# A nanobody against a DnaD domain-containing protein

This site on a DnaD domain-containing protein from Bacillaceae posed a problem of mixed chemistry. Its helices displayed phenylalanine, leucine and isoleucine beside polar and acidic groups, so a binder had to cover hydrophobic surface without leaving those groups short of hydrogen bonds. All structures and binding outcomes here were computed, and none was tested by experiment.

Target sequence: MEKLEDYICRLSSKGFRLGEEAIGFIYFGKQLTSAPDWIVNIALENTLKAQKRFDGGFYISLLETLVNGKVSNRKEANQLMKEHGLQVS

Starting nanobody: EVQLVESGGGVVQPGGSLRLSCAASGFAVSRNSVYWYRQAAGIERELIASISSRGNIVYVKSVKGRFTISRDNSENTMYLQMNSLRAEDTGLYYCAKLDLGRSFGSYLREDEYFYWGQGTLVTVSS

Folding the sequences together gives this model.
Amino acid sequence: MEKLEDYICRLSSKGFRLGEEAIGFIYFGKQLTSAPDWIVNIALENTLKAQKRFDGGFYISLLETLVNGKVSNRKEANQLMKEHGLQVS
Amino acid sequence: EVQLVESGGGVVQPGGSLRLSCAASGFAVSRNSVYWYRQAAGIERELIASISSRGNIVYVKSVKGRFTISRDNSENTMYLQMNSLRAEDTGLYYCAKLDLGRSFGSYLREDEYFYWGQGTLVTVSS
């Protein structure tokens, strides 16, 4: 499982430069929800895909949805996101 | 109907203290994350602190160590104890709860993912 810090670095290397405020918000959400890094990564990835930028409200809403849905793997996360209207691949 | 009502704002000198309340109805503060935001004149609302249903508490850097969030589940109320207040803490303080029933298929602004109270004004002035 990729660590959140490493995922953020990888996004930056691919041209998705996240500012200090966005990174602070991402970690704020992780700490608030106690989400493991793989769930945070899914929430962040899908926020960037859907919004083409970091949007804190979208991010935290998606993160809480995934944690409250108690998903155990990416398949379950994708299904839950589809049920909430998100296009997943 | 989800409602949030903030109170406890006022005028205070630098270094002073205030305690804000957020009375909730239509949901249980014990089962939802509840957020504190603030807004200075001419600036967008800024997230400052939150408490989750599980009791996790997180603060942004600018208030950490000065502000303390708590809740009283029997009164369905969240609180923000603000100590060592500074002029830059002046603003309208809101509590908020996520609207988790919204579809992610429609673009919304950050403020449209939450239910909001009307706010309580905090002025830090000598």

Numbering runs sequentially along each chain and follows no antibody scheme. Every variant was made from the running best, initially the starting nanobody, and compared with it.

## The helical face around target Leu32 and Glu64

With Y35V and L98R, predicted binding was far weaker. In the binder, CDR1 Tyr35 had lain against target Leu32 and Ile60 and hydrogen-bonded to Glu64, while CDR3 Leu98 had covered target Ile60, Ser61 and Glu64. The variant could not be placed reliably. Valine probably lacked the reach and arginine may have been costly to bury, but the two effects could not be separated.

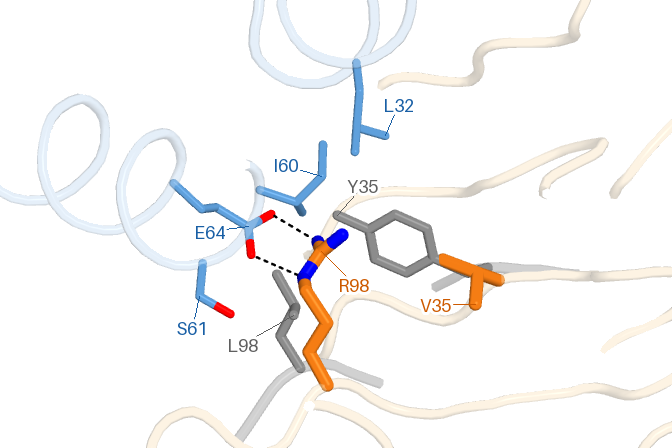
Y35V and L98R are shown with old side chains in gray, new ones in orange, and target Leu32, Ile60, Ser61 and Glu64 in blue. Each close-up shows one of several predicted models, with close polar atoms joined by dashes; the text counts only contacts that most of the models share.

The calculation strongly disfavored S50L with Y113V and gave no dependable complex. CDR2 Ser50 had sat against target Phe28 and Leu32, and CDR3 Tyr113 against target Gly57, Phe58 and Ser61. Leucine may have been too large despite its hydrophobic neighbors, or valine too small to replace a ring.

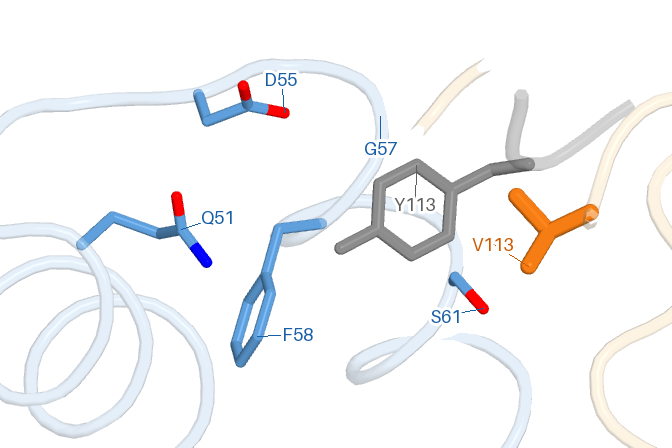
Y113V is overlaid on the earlier pose near target Gly57, Phe58 and Ser61.

S33L and S52L together were predicted to destabilize the complex severely. CDR1 Ser33 had hydrogen-bonded to target Glu64, and CDR2 Ser52 had touched target Leu32 and bonded to its backbone. Leucine side chains can make neither bond, which may explain why no clear binding mode emerged.

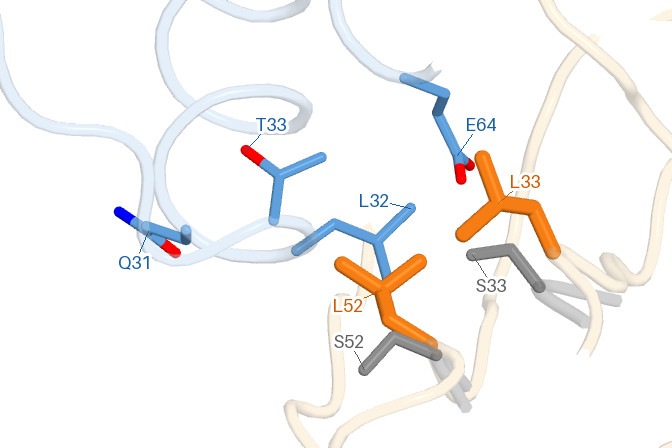
S33L and S52L are overlaid on the earlier pose beside target Leu32 and Glu64.

Y35K with F114T greatly reduced predicted binding and left the orientation uncertain. Lysine could in principle pair with target Glu64, but it lacks the ring that binder Tyr35 laid across target Leu32 and Ile60. CDR3 Phe114 had only grazed target Ile60, although its replacement may also have mattered.

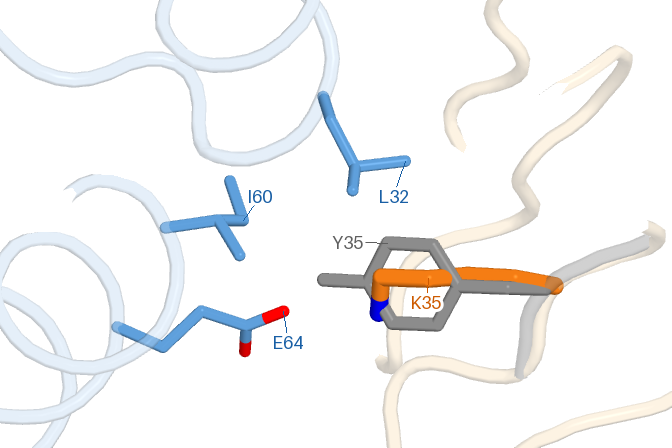
Y35K is set into the earlier pose among target Leu32, Ile60 and Glu64.

The S50W and Y113T variant was expected to be a much weaker binder. With no trustworthy model, I could only infer that tryptophan crowded target Phe28 and Leu32 where serine had fitted, or that threonine uncovered the surface around target Phe58.

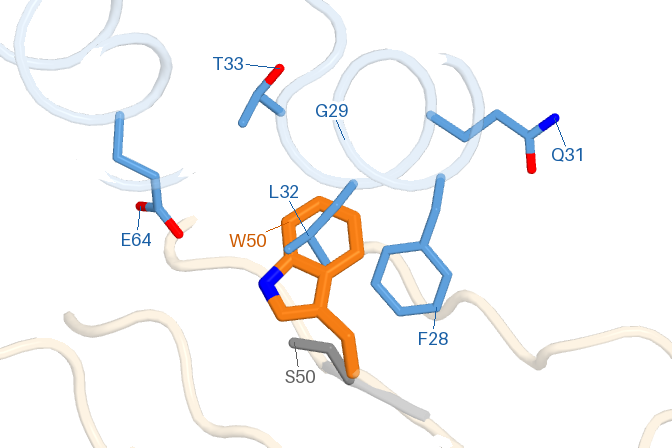
S50W is superimposed on the earlier pose near target Phe28, Gln31 and Leu32.

## CDR3 and its neighboring loops

L100F improved predicted binding and became the running best. CDR3 Leu100 had only skimmed target Ser61, Glu64, Thr65, Asn68 and His84, whereas phenylalanine settled against Glu64. The broad ring plausibly covered the aliphatic part of that glutamate better. The gain came even though binder Ser103 lost its hydrogen bond to the backbone of target His84.

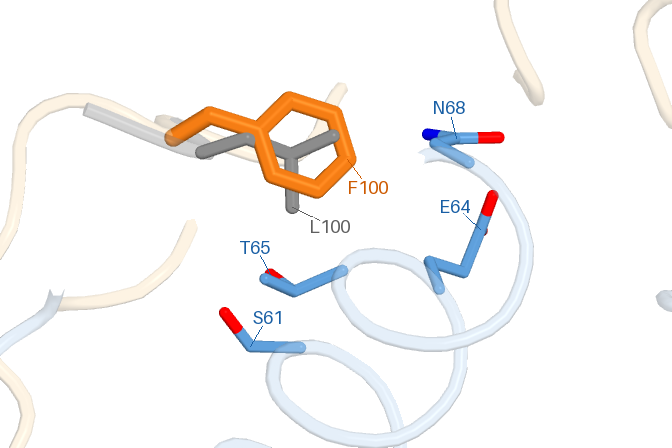
L100F is shown beside target Ser61, Glu64, Thr65 and Asn68.

Adding S33N and F104Y made predicted binding far weaker, with no settled geometry. CDR3 Phe104 had nestled among target Phe58, Ser61, Leu62, His84 and Leu86, making a main-chain hydrogen bond with His84. An added hydroxyl may have been hard to bury there, while asparagine could have disturbed the bond from binder position 33 to target Glu64.

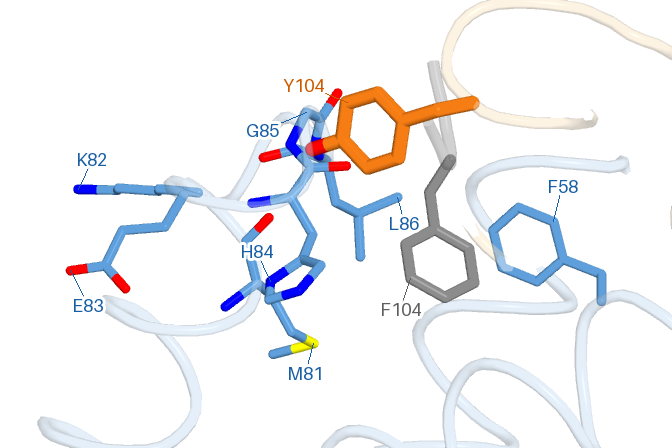
F104Y is overlaid on the earlier pose near target Phe58, His84 and Leu86.

S50R with Y107G was heavily disfavored by the calculation, and its placement was unreliable. Arginine brought length and charge to where serine had met target Phe28 and Leu32, probably a poor match. CDR3 Tyr107 had made only glancing contact with target Ala50 and Gln51, but glycine might have loosened the loop.

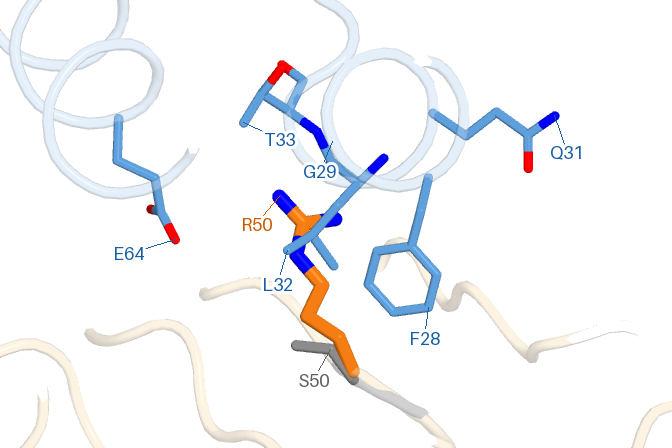
S50R is set into the earlier pose beside target Phe28, Gln31 and Leu32.

For V58H with Y113N, predicted binding was sharply reduced. CDR2 Val58 had rested against target Phe28, Gln31 and Leu32, and binder Tyr113 against target Gly57 and Phe58. Both mutations put more polar groups at largely nonpolar contacts, a possible reason why no convincing complex formed.

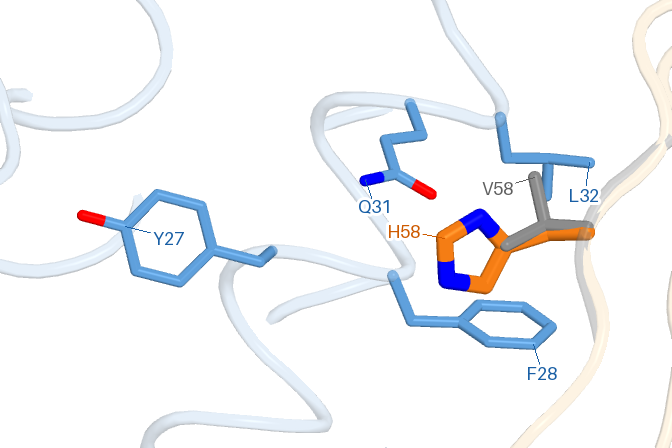
V58H is superimposed on the earlier pose near target Phe28, Gln31 and Leu32.

Y107R and E110H, both in CDR3, were predicted to stabilize the complex and joined L100F in the running best. Binder Arg107 remained peripheral, brushing target Lys52 as well as Ala50 and Gln51. Binder His110 kept the glutamate's contacts with target Gly56 and Gly57, reached Phe25, and hydrogen-bonded to the Gly57 backbone. Removing a negative charge near target Asp55 may also have helped, though neither mutation was tested alone.

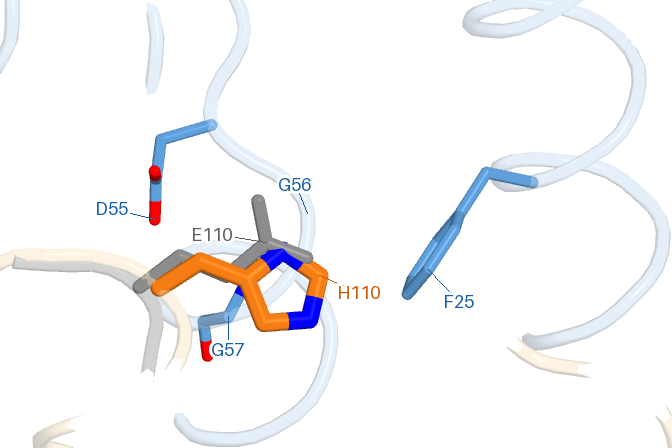
E110H is shown with target Phe25, Asp55, Gly56 and Gly57.

## CDR2 beside target Phe28 and Leu32

S52N alone made predicted binding much weaker. Asparagine still touched target Leu32, as serine had, but nearby binder Asn56 no longer rested against that leucine. This suggested that even a modestly larger side chain could shift the CDR2 turn.

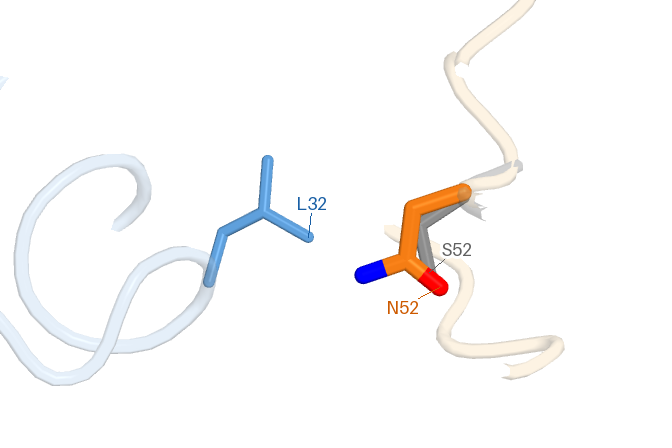
S52N is shown beside target Leu32, with the earlier binder laid onto the new pose.

The calculation also strongly disfavored Y59M. Tyrosine and methionine at this CDR2 position both made only marginal contact with target Phe28, so the contacts did not explain the result. The ring may have supported the nanobody's own structure.

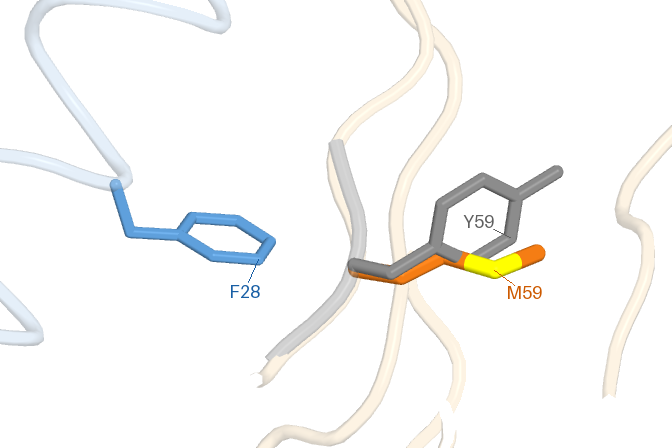
Y59M is shown next to target Phe28.

## The surface around target Phe58

G105Y with Y113I was expected to give a far weaker binder, and no reliable arrangement was found. CDR3 Gly105 had made a main-chain hydrogen bond with target Gly85, perhaps in a conformation that tyrosine could not adopt. Isoleucine also removed the flat ring that binder Tyr113 presented to target Gly57, Phe58 and Ser61.

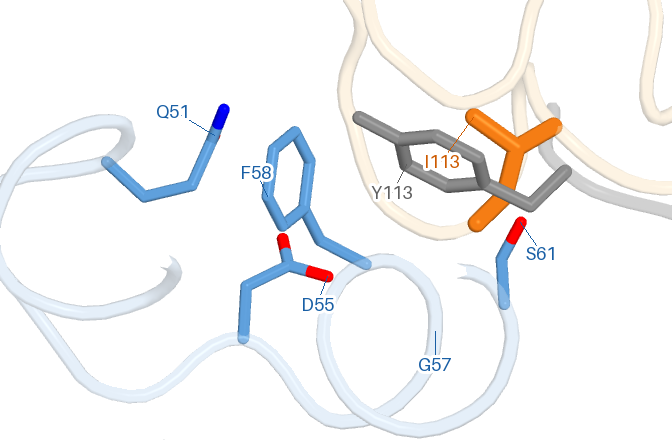
Y113I is shown near target Gly57, Phe58 and Ser61.

Combining V58Q and Y113M was predicted to destabilize the complex greatly, leaving its structure unresolved. Flexible methionine may have been a poor substitute for tyrosine against target Phe58. Glutamine, meanwhile, introduced an amide where valine had met target Phe28 and Leu32.

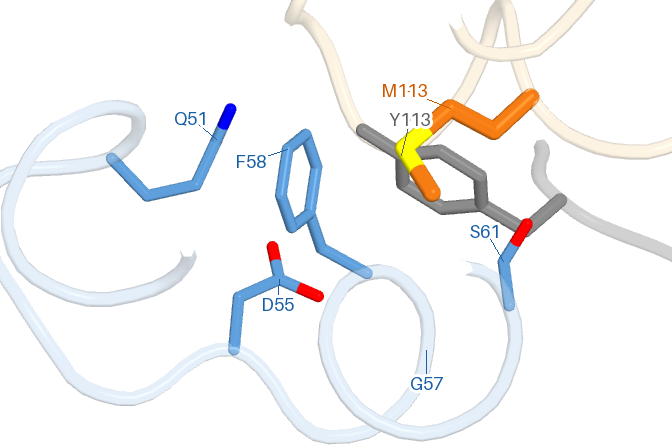
Y113M is shown with target Asp55, Gly57, Phe58 and Ser61.

Y35R with F104Y left predicted binding far weaker and the binding mode undefined. Arginine, like lysine earlier, offered a charge for target Glu64 but gave up the aromatic contact with Leu32 and Ile60. Tyrosine again added a hydroxyl to the ring that had faced target Phe58, Leu62 and Leu86, so either mutation could have been responsible.

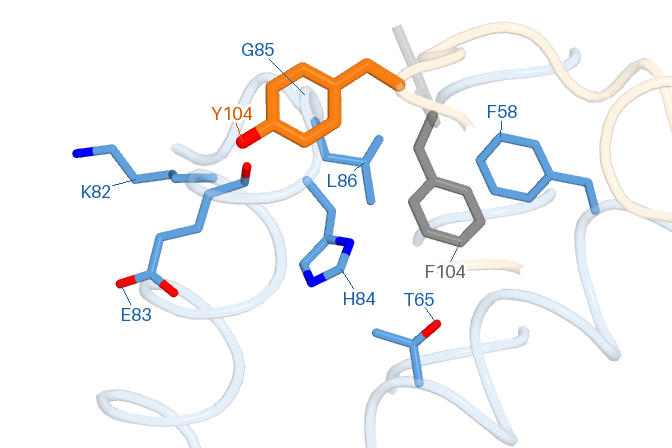
F104Y is set into the earlier pose among target Phe58, Thr65, His84 and Leu86.

R54K with H110G was favored by the calculation, and both entered the running best. CDR2 Arg54 had lightly touched target Thr33 and Ser34, whereas lysine made no persistent contact. Binder Gly110 gave up the histidine's contacts with target Phe25, Gly56 and Gly57, and its backbone hydrogen-bonded to target Asp55 instead.

Elsewhere in CDR3, Phe104 reached target Thr65, the Leu108 backbone bonded to target Gln51, and Phe114 closed onto target Ile60, while Tyr113 left target Gly57. Glycine may have let the loop reseat, although its contribution was not isolated.

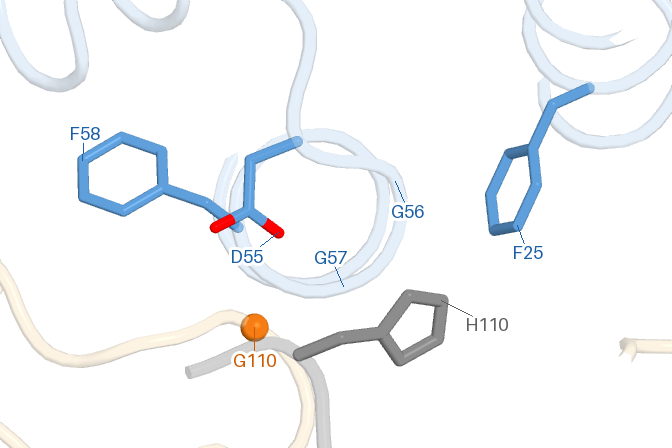
H110G is shown beside target Phe25, Asp55, Gly56 and Gly57.

With N56L and F104H, predicted binding was greatly reduced and no credible complex remained. CDR2 Asn56 had lain against target Leu32 and hydrogen-bonded to its backbone and to target Ser34, polar interactions that a leucine side chain cannot supply. Histidine, smaller and more polar than phenylalanine, probably suited the pocket around target Phe58, Leu62 and Leu86 less well.

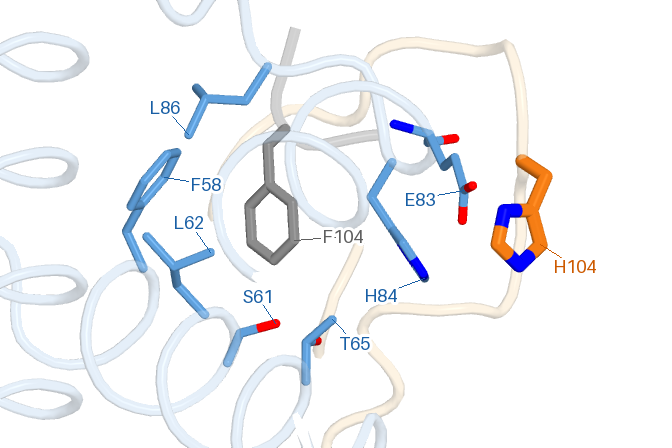
F104H is overlaid on the earlier pose among target Phe58, Leu62, His84 and Leu86.

## The whole interface

The best design overall carried R54K, L100F, Y107R and E110G, and its predicted binding was far stronger than that of the starting nanobody. Its interface was modelled with confidence.

Final sequence: EVQLVESGGGVVQPGGSLRLSCAASGFAVSRNSVYWYRQAAGIERELIASISSKGNIVYVKSVKGRFTISRDNSENTMYLQMNSLRAEDTGLYYCAKLDFGRSFGSRLRGDEYFYWGQGTLVTVSS

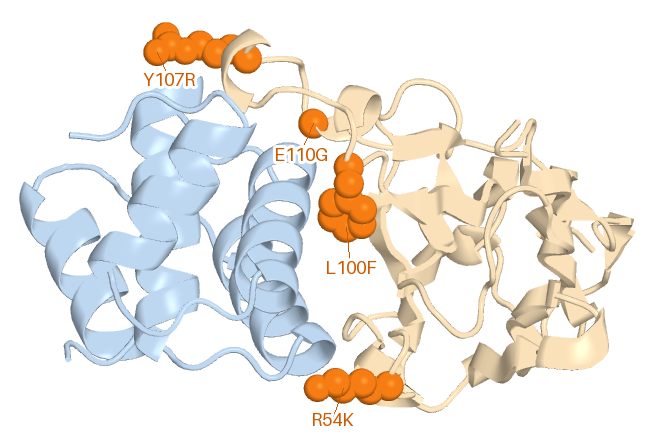
The final complex is shown with the target in pale blue, the binder in pale orange, and side chains that differ from the start as orange spheres.

The predictions favored a binder that covered the target's hydrophobic surface with well-fitted side chains and met the adjoining polar groups with hydrogen bonds. Against target Phe28 and Leu32, this meant compact Ser50, Ser52 and Val58 and a hydrogen-bonding Asn56 in CDR2, helped by framework Leu47 and Val60. Around target Ile60 and Glu64, it meant hydroxyls from binder Ser33 and Tyr35 and nonpolar cover from Leu98, Phe100 and Phe114. Target Phe58 was best served by the rings of binder Phe104 and Tyr113, with the backbones of Gly105, Leu108 and Gly110 securing CDR3 at the rim.

The calculation disfavored variants that enlarged the binder's interface serines, made positions 58 or 104 more polar, or replaced Tyr35, Tyr59 or Tyr113. Most of that evidence came from paired mutations, so the firmest predicted preferences were those tested singly: serine over asparagine at 52, tyrosine over methionine at 59, and phenylalanine over leucine at 100.